# Mutational analysis of a minibinder against SEED AND ROOT HAIR PROTECTIVE PROTEIN

The target is SEED AND ROOT HAIR PROTECTIVE PROTEIN from Arabidopsis thaliana.

Target sequence: YYGNEADPETGKLIPIAVEGIIKCKSGGKTYPIQGATARIACVKVDAYGNELVPISILSSKTDAKGYFIATIFPSQLRAGRTVTKCKTYLYKSPLADCDFPTDVNKGVRGQPLSTYRILQDKSFKLYWAGPFFYTSEPTYY

Starting binder sequence: MDRKEVAKELREIASLLEAKAKKTKDEEKKRILNIAKLMAVDFATQIEGYEIDEGDDFFEEVLEFFKKRLKQ

Structure prediction before any mutation:
Amino acid sequence: YYGNEADPETGKLIPIAVEGIIKCKSGGKTYPIQGATARIACVKVDAYGNELVPISILSSKTDAKGYFIATIFPSQLRAGRTVTKCKTYLYKSPLADCDFPTDVNKGVRGQPLSTYRILQDKSFKLYWAGPFFYTSEPTYY
Amino acid sequence: MDRKEVAKELREIASLLEAKAKKTKDEEKKRILNIAKLMAVDFATQIEGYEIDEGDDFFEEVLEFFKKRLKQ
């Protein structure tokens, strides 16, 4: 079960961040992709637990190490609403020769948020997603 | 508050977070500052590209979150 955590001092939902790495796997070699993006999609729920139209955001473009981050401030939702069931998806590769998405770590189906880092600063929560991969050729399965 | 001005302020705060991280010796605090910097830049880009459903109080809350990381 995921739920937004509240800051005990303010009572407001704390932000979450999703970080990860996107790489190319081609010709038996693996290397990071700079300029790629991931998509994070979450189900919105109201105060009664009804599922609403989901929200979706794009991550930052990956850096030279293939690293991305995406930031979600759940307090931007109307009062009584939260996000749940967030998943991370591959969105776009800038490499024309490496833009076929793979489902490694559920990069196509969406990887549920599960792994997080324990931080001294409890004012936000940091999740890890991936690593995710593109290839130069479609796979035949 | 204007979204473009909020995004500009977030990027200024991100630069200050980066500078503080370079001066910070504690590795865990340094890592948190670098993550906060990346979060600020990411969110600045989000609000430039997407319509946010909240008003000025939300943007003040976001700015205060990142400014608090500078003071720690």

All structures and outcomes are computed rather than measured, with each effect derived by comparing predicted interfaces.

1. The first mutant adds F43Y, Q46S, D53S and R69N to the starting binder. F43 rests against target F73, Q46 hydrogen-bonds to the backbone of target T71, and R69 bonds to target D121 and S123; loop residue D53 has no stable partner. The predicted verdict is greatly reduced binding. No reliable binding geometry emerges, so the loss of polar contacts is only a possible cause.

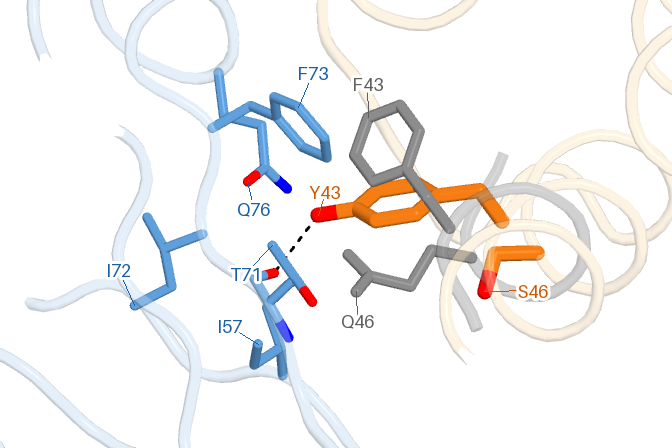
Binder mutations F43Y and Q46S, with old side chains in gray, new ones in orange, and target residues including T71 and F73 in blue. In every panel, a dashed line is a polar contact in that particular model; the description keeps to bonds found in a majority of the models.

2. K23R lies in helix 1, and D53E and E54V in a loop. Of the old residues, only E54 grazes the target, at Q76 and R78. This mutant should bind more tightly than the starting binder, and it becomes the current lead. E53 and V54 merely brush target Q76, and R23 has no steady partner, so the contacts do not explain the gain.

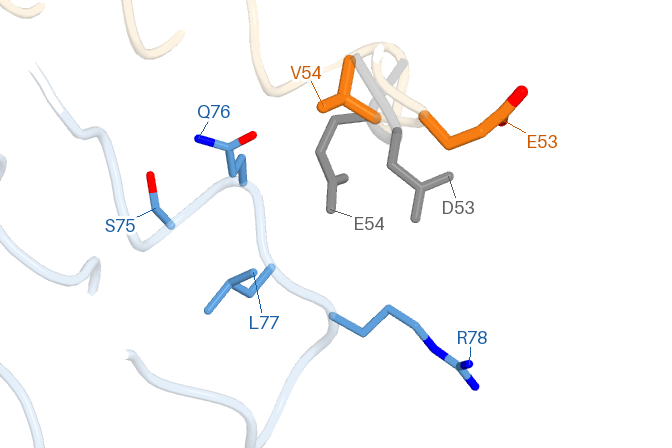
E54V and D53E beside target Q76 and R78.

3. K29H and I52L alter residues that skim target Q120 and Q76, respectively, while R69H replaces the helix 3 arginine salt-bridged to target D121. Set against the current lead, the mutant is indistinguishable in predicted binding and is not kept. H69 hydrogen-bonds to target D121 and S123, suggesting that another polar side chain can stand in for arginine.

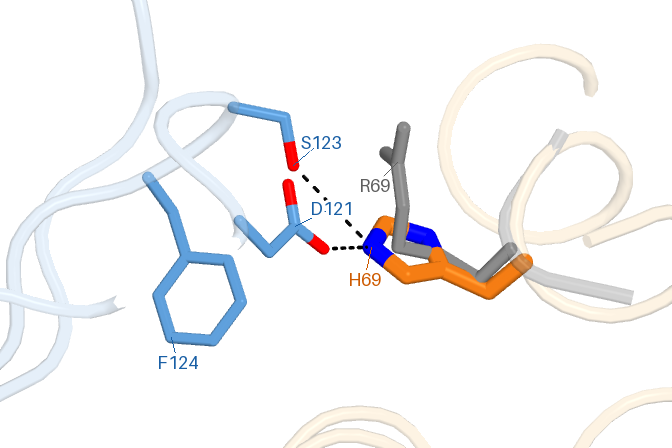
R69H with target D121, S123 and F124.

4. L38D and D42Q in helix 2 accompany V62A and R69V in helix 3. L38 lies against target Y67 and I69, D42 hydrogen-bonds to target S60 and T71, V62 meets target F73, and R69 pairs with target D121. If these mutations are made, the current lead is predicted to remain by far the better binder. D38 places a negative charge near target D63, and V69 cannot form the arginine's polar bonds. Both plausibly hurt, although neither is isolated.

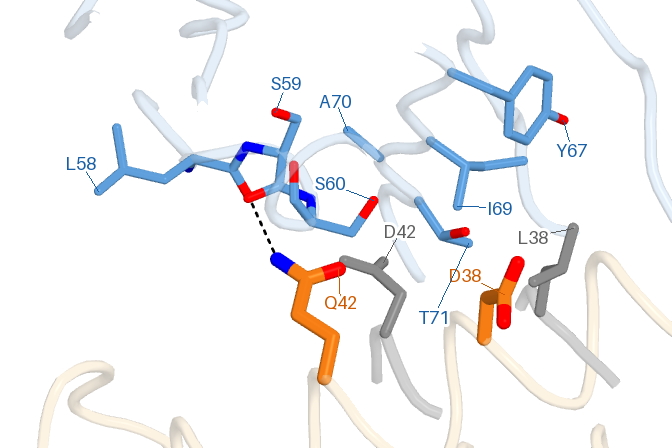
D42Q and L38D with target S60, Y67, I69 and T71.

5. D42Q, F43V and V62A change the aspartate bonded to target S60 and T71 and two residues touching target F73. The model indicates essentially unaltered binding, and the lead stands. Q42 keeps the bonds to target T71 and reaches the backbone of target L58, while A62 still meets target F73. These contacts may offset the weak engagement of V43.

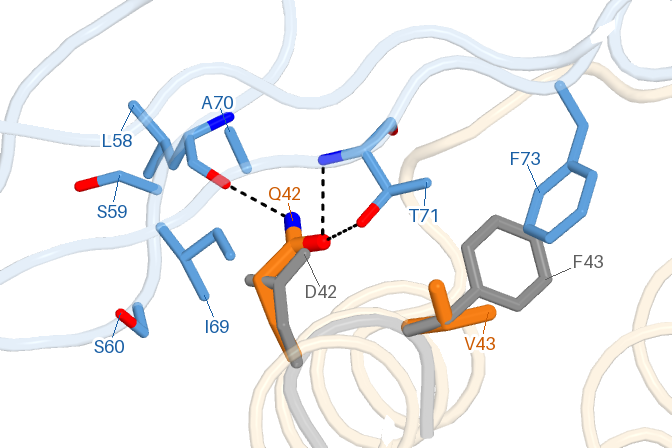
D42Q and F43V with target L58, T71 and F73.

6. D2T, R31F and R69I replace a residue with no steady contact, a helix 2 arginine close to the like-charged target R117, and the partner of target D121 and S123. With these mutations, the binder is expected to bind less tightly. F31 removes the charge opposition and lies against target R117, L119 and L126, but I69 offers only packing, on target S123 and F124. The lost polar bonds may outweigh any benefit from F31.

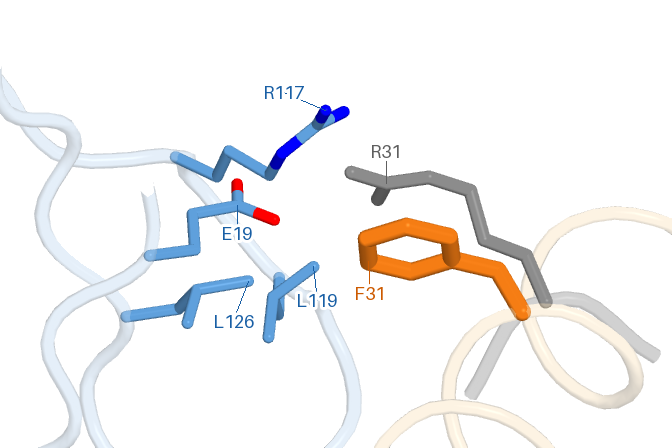
R31F with target R117, L119 and L126.

7. L38M, F66Y and Q72H alter residues touching target Y67 and I69, target F73 and, marginally, target D121, respectively. The computed verdict is sharply reduced binding. Y66 retains target F73, but M38 loses target Y67, H72 has no stable partner, and binder E28 leaves target Q120. Disturbed seating of helix 2 is a possible cause, though no single mutation can be blamed.

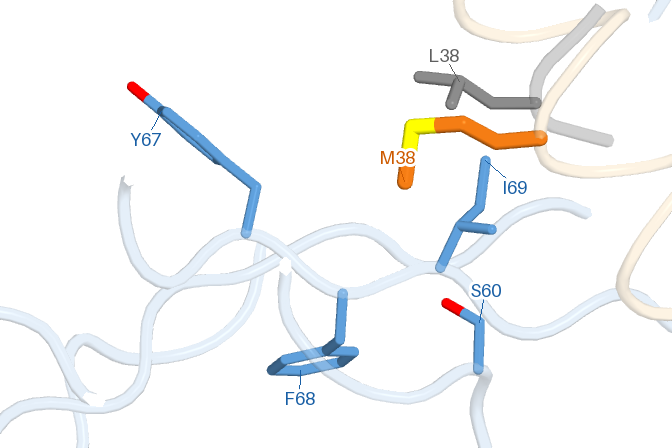
L38M with target Y67 and I69.

8. K29R and K68R are combined with D42Q and V62A. K29 grazes target Q120, K68 pairs with target E9, D42 bonds to target S60 and T71, and V62 meets target F73. This mutant should bind far less tightly than the current lead. Unlike in mutant 5, Q42 loses target T71 and A62 scarcely reaches target F73, suggesting that tolerance of this pair depends on the accompanying mutations.

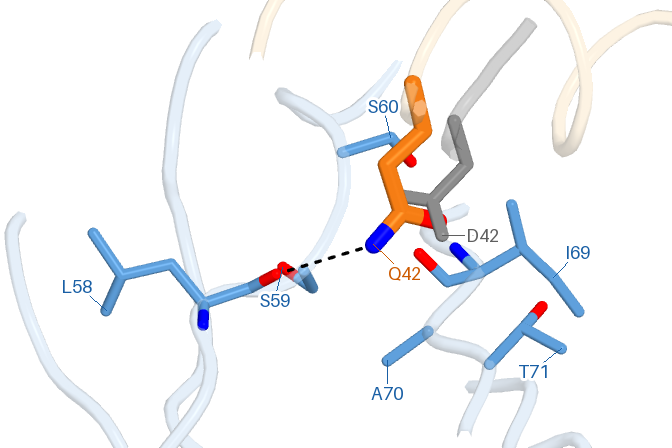
D42Q with target L58, S60 and T71.

9. I32V, D42Q and E61D affect contacts with target D121 and F124, target S60 and T71, and target K12 and S75, respectively. Compared with the current lead, the mutant is far inferior in modelled binding. D61 keeps both partners, but the smaller V32 touches only target L119, and Q42 bonds only to the backbone of target L58. Loss of the bonds to target T71 may again contribute.

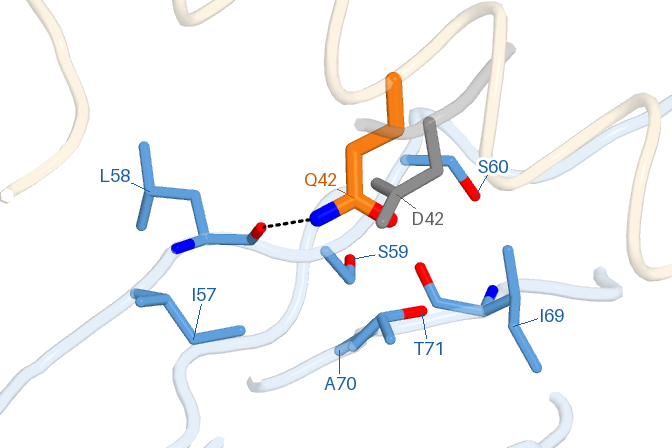
D42Q with target L58, I69, A70 and T71.

10. F43V shrinks a side chain resting on target F73, while V54L and D57G alter loop residues with little or no target contact. If these mutations go ahead, the current lead is predicted to be roughly matched, so they are not adopted. V43 contacts target T71 and F73, suggesting that a small hydrophobic residue can serve in place of the ring.

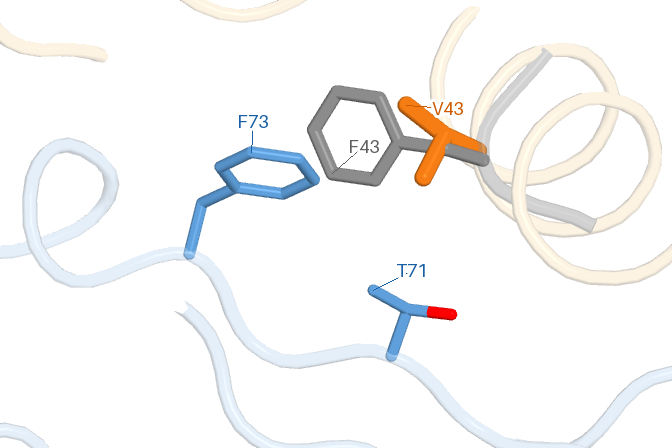
F43V with target T71 and F73.

11. I47L changes a helix 2 residue that has no stable target contact. The model predicts slightly improved binding, and the mutation joins the current lead. L47 also lacks a steady partner, so the contacts offer no explanation; a subtle effect on the binder's own packing is possible.

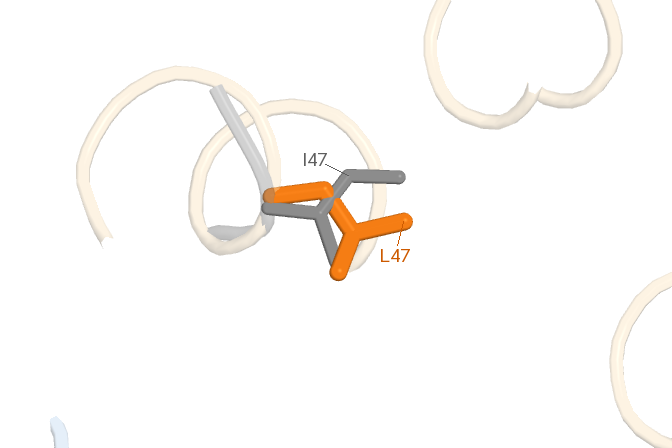
I47L, with no target residue close enough to be drawn.

12. Q72R replaces the binder's last residue, which only skims target D121. With Q72R, the binder is expected to bind much less tightly. R72 gains a salt bridge to target D121 and a hydrogen bond to target S123, yet binder R31, I35 and L38 lose packing against target R117, L126 and I69, respectively. The new bonds, at a site already served by binder R69, may draw helix 2 out of position.

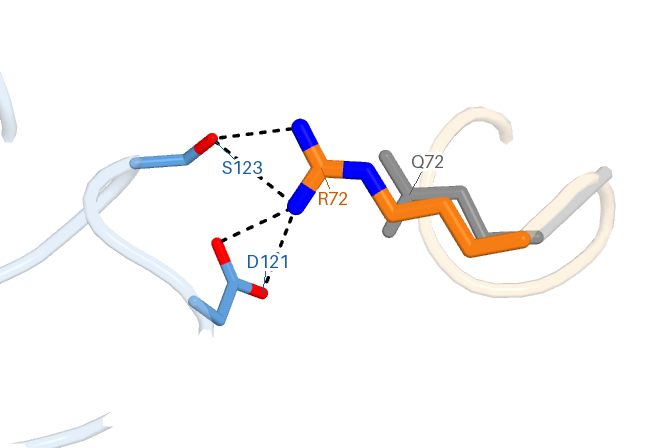
Q72R with target D121 and S123.

13. I35L and V41R in helix 2 accompany the loop mutations G55P and D57G. Of the old residues, only I35 steadily touches the target, at F124 and L126. The predicted verdict is slightly improved binding, and all four mutations enter the current lead. L35 keeps both partners, P55 settles against target Q76, and binder I32 adds target L119; R41 and G57 make no steady contact. The extra packing may help, and proline may stiffen the loop, but the effects are not separated.

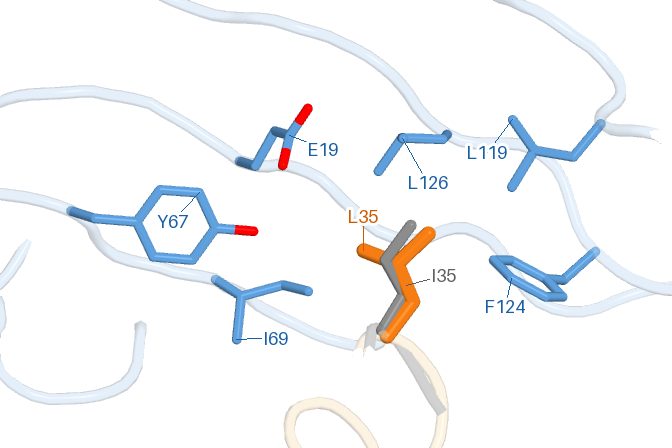
I35L with target L119, F124 and L126.

14. T45E and K68R change residues without stable partners in the current lead, while Q46N shortens a side chain that touches target I57 and bonds to the backbone of target T71. This mutant should bind less tightly than the lead. N46 bonds instead to the backbone of target L58 and S59, E45 brushes target S60 and K61, and R68 pairs with target E9. Binder M39 also loses target T71, so rearrangement around that residue may outweigh the new bonds.

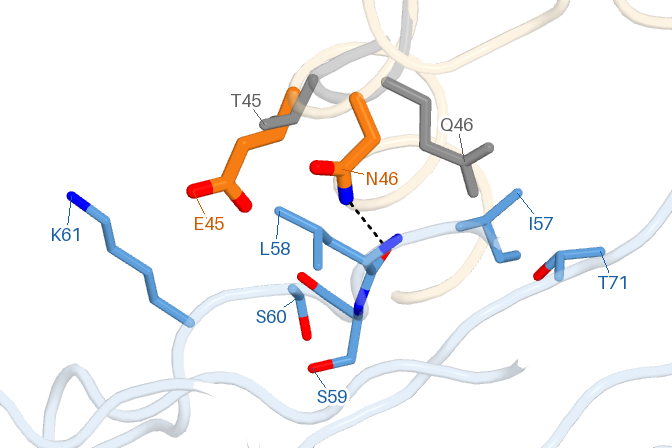
Q46N and T45E with target L58, S59, S60 and T71.

The best design overall is mutant 13, which carries K23R, I35L, V41R, I47L, D53E, E54V, G55P and D57G and is predicted to bind far better than the starting binder.

Final binder sequence: MDRKEVAKELREIASLLEAKAKRTKDEEKKRILNLAKLMARDFATQLEGYEIEVPDGFFEEVLEFFKKRLKQ

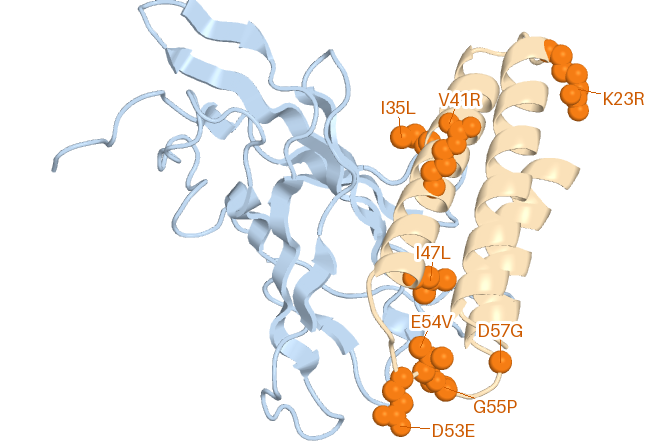
The final complex, with the target in pale blue, the binder in pale orange and side chains that differ from the start as orange spheres.

The predictions favor a binder that covers two hydrophobic areas. On helix 2, aliphatic I32, L35, L38 and M39 lie across target Y67, I69, F124 and L126. Binder F43, F58, V62, F65 and F66 surround target F73, with valine tolerated at position 43 in the combinations tried.

Around this packing, the favored polar groups are D42 and Q46 bonded to target T71, E28 to target Q120, E61 to target K12 and S75, and arginine or possibly histidine at position 69 to target D121 and S123. The predicted gains come with conservative or peripheral mutations that preserve this network.

The predictions argue most directly against arginine at binder position 72. With less certainty, because the mutations come in groups, they also disfavor replacing L38, shortening Q46, placing a nonpolar residue at position 69, and giving up the bonds from position 42 to target T71.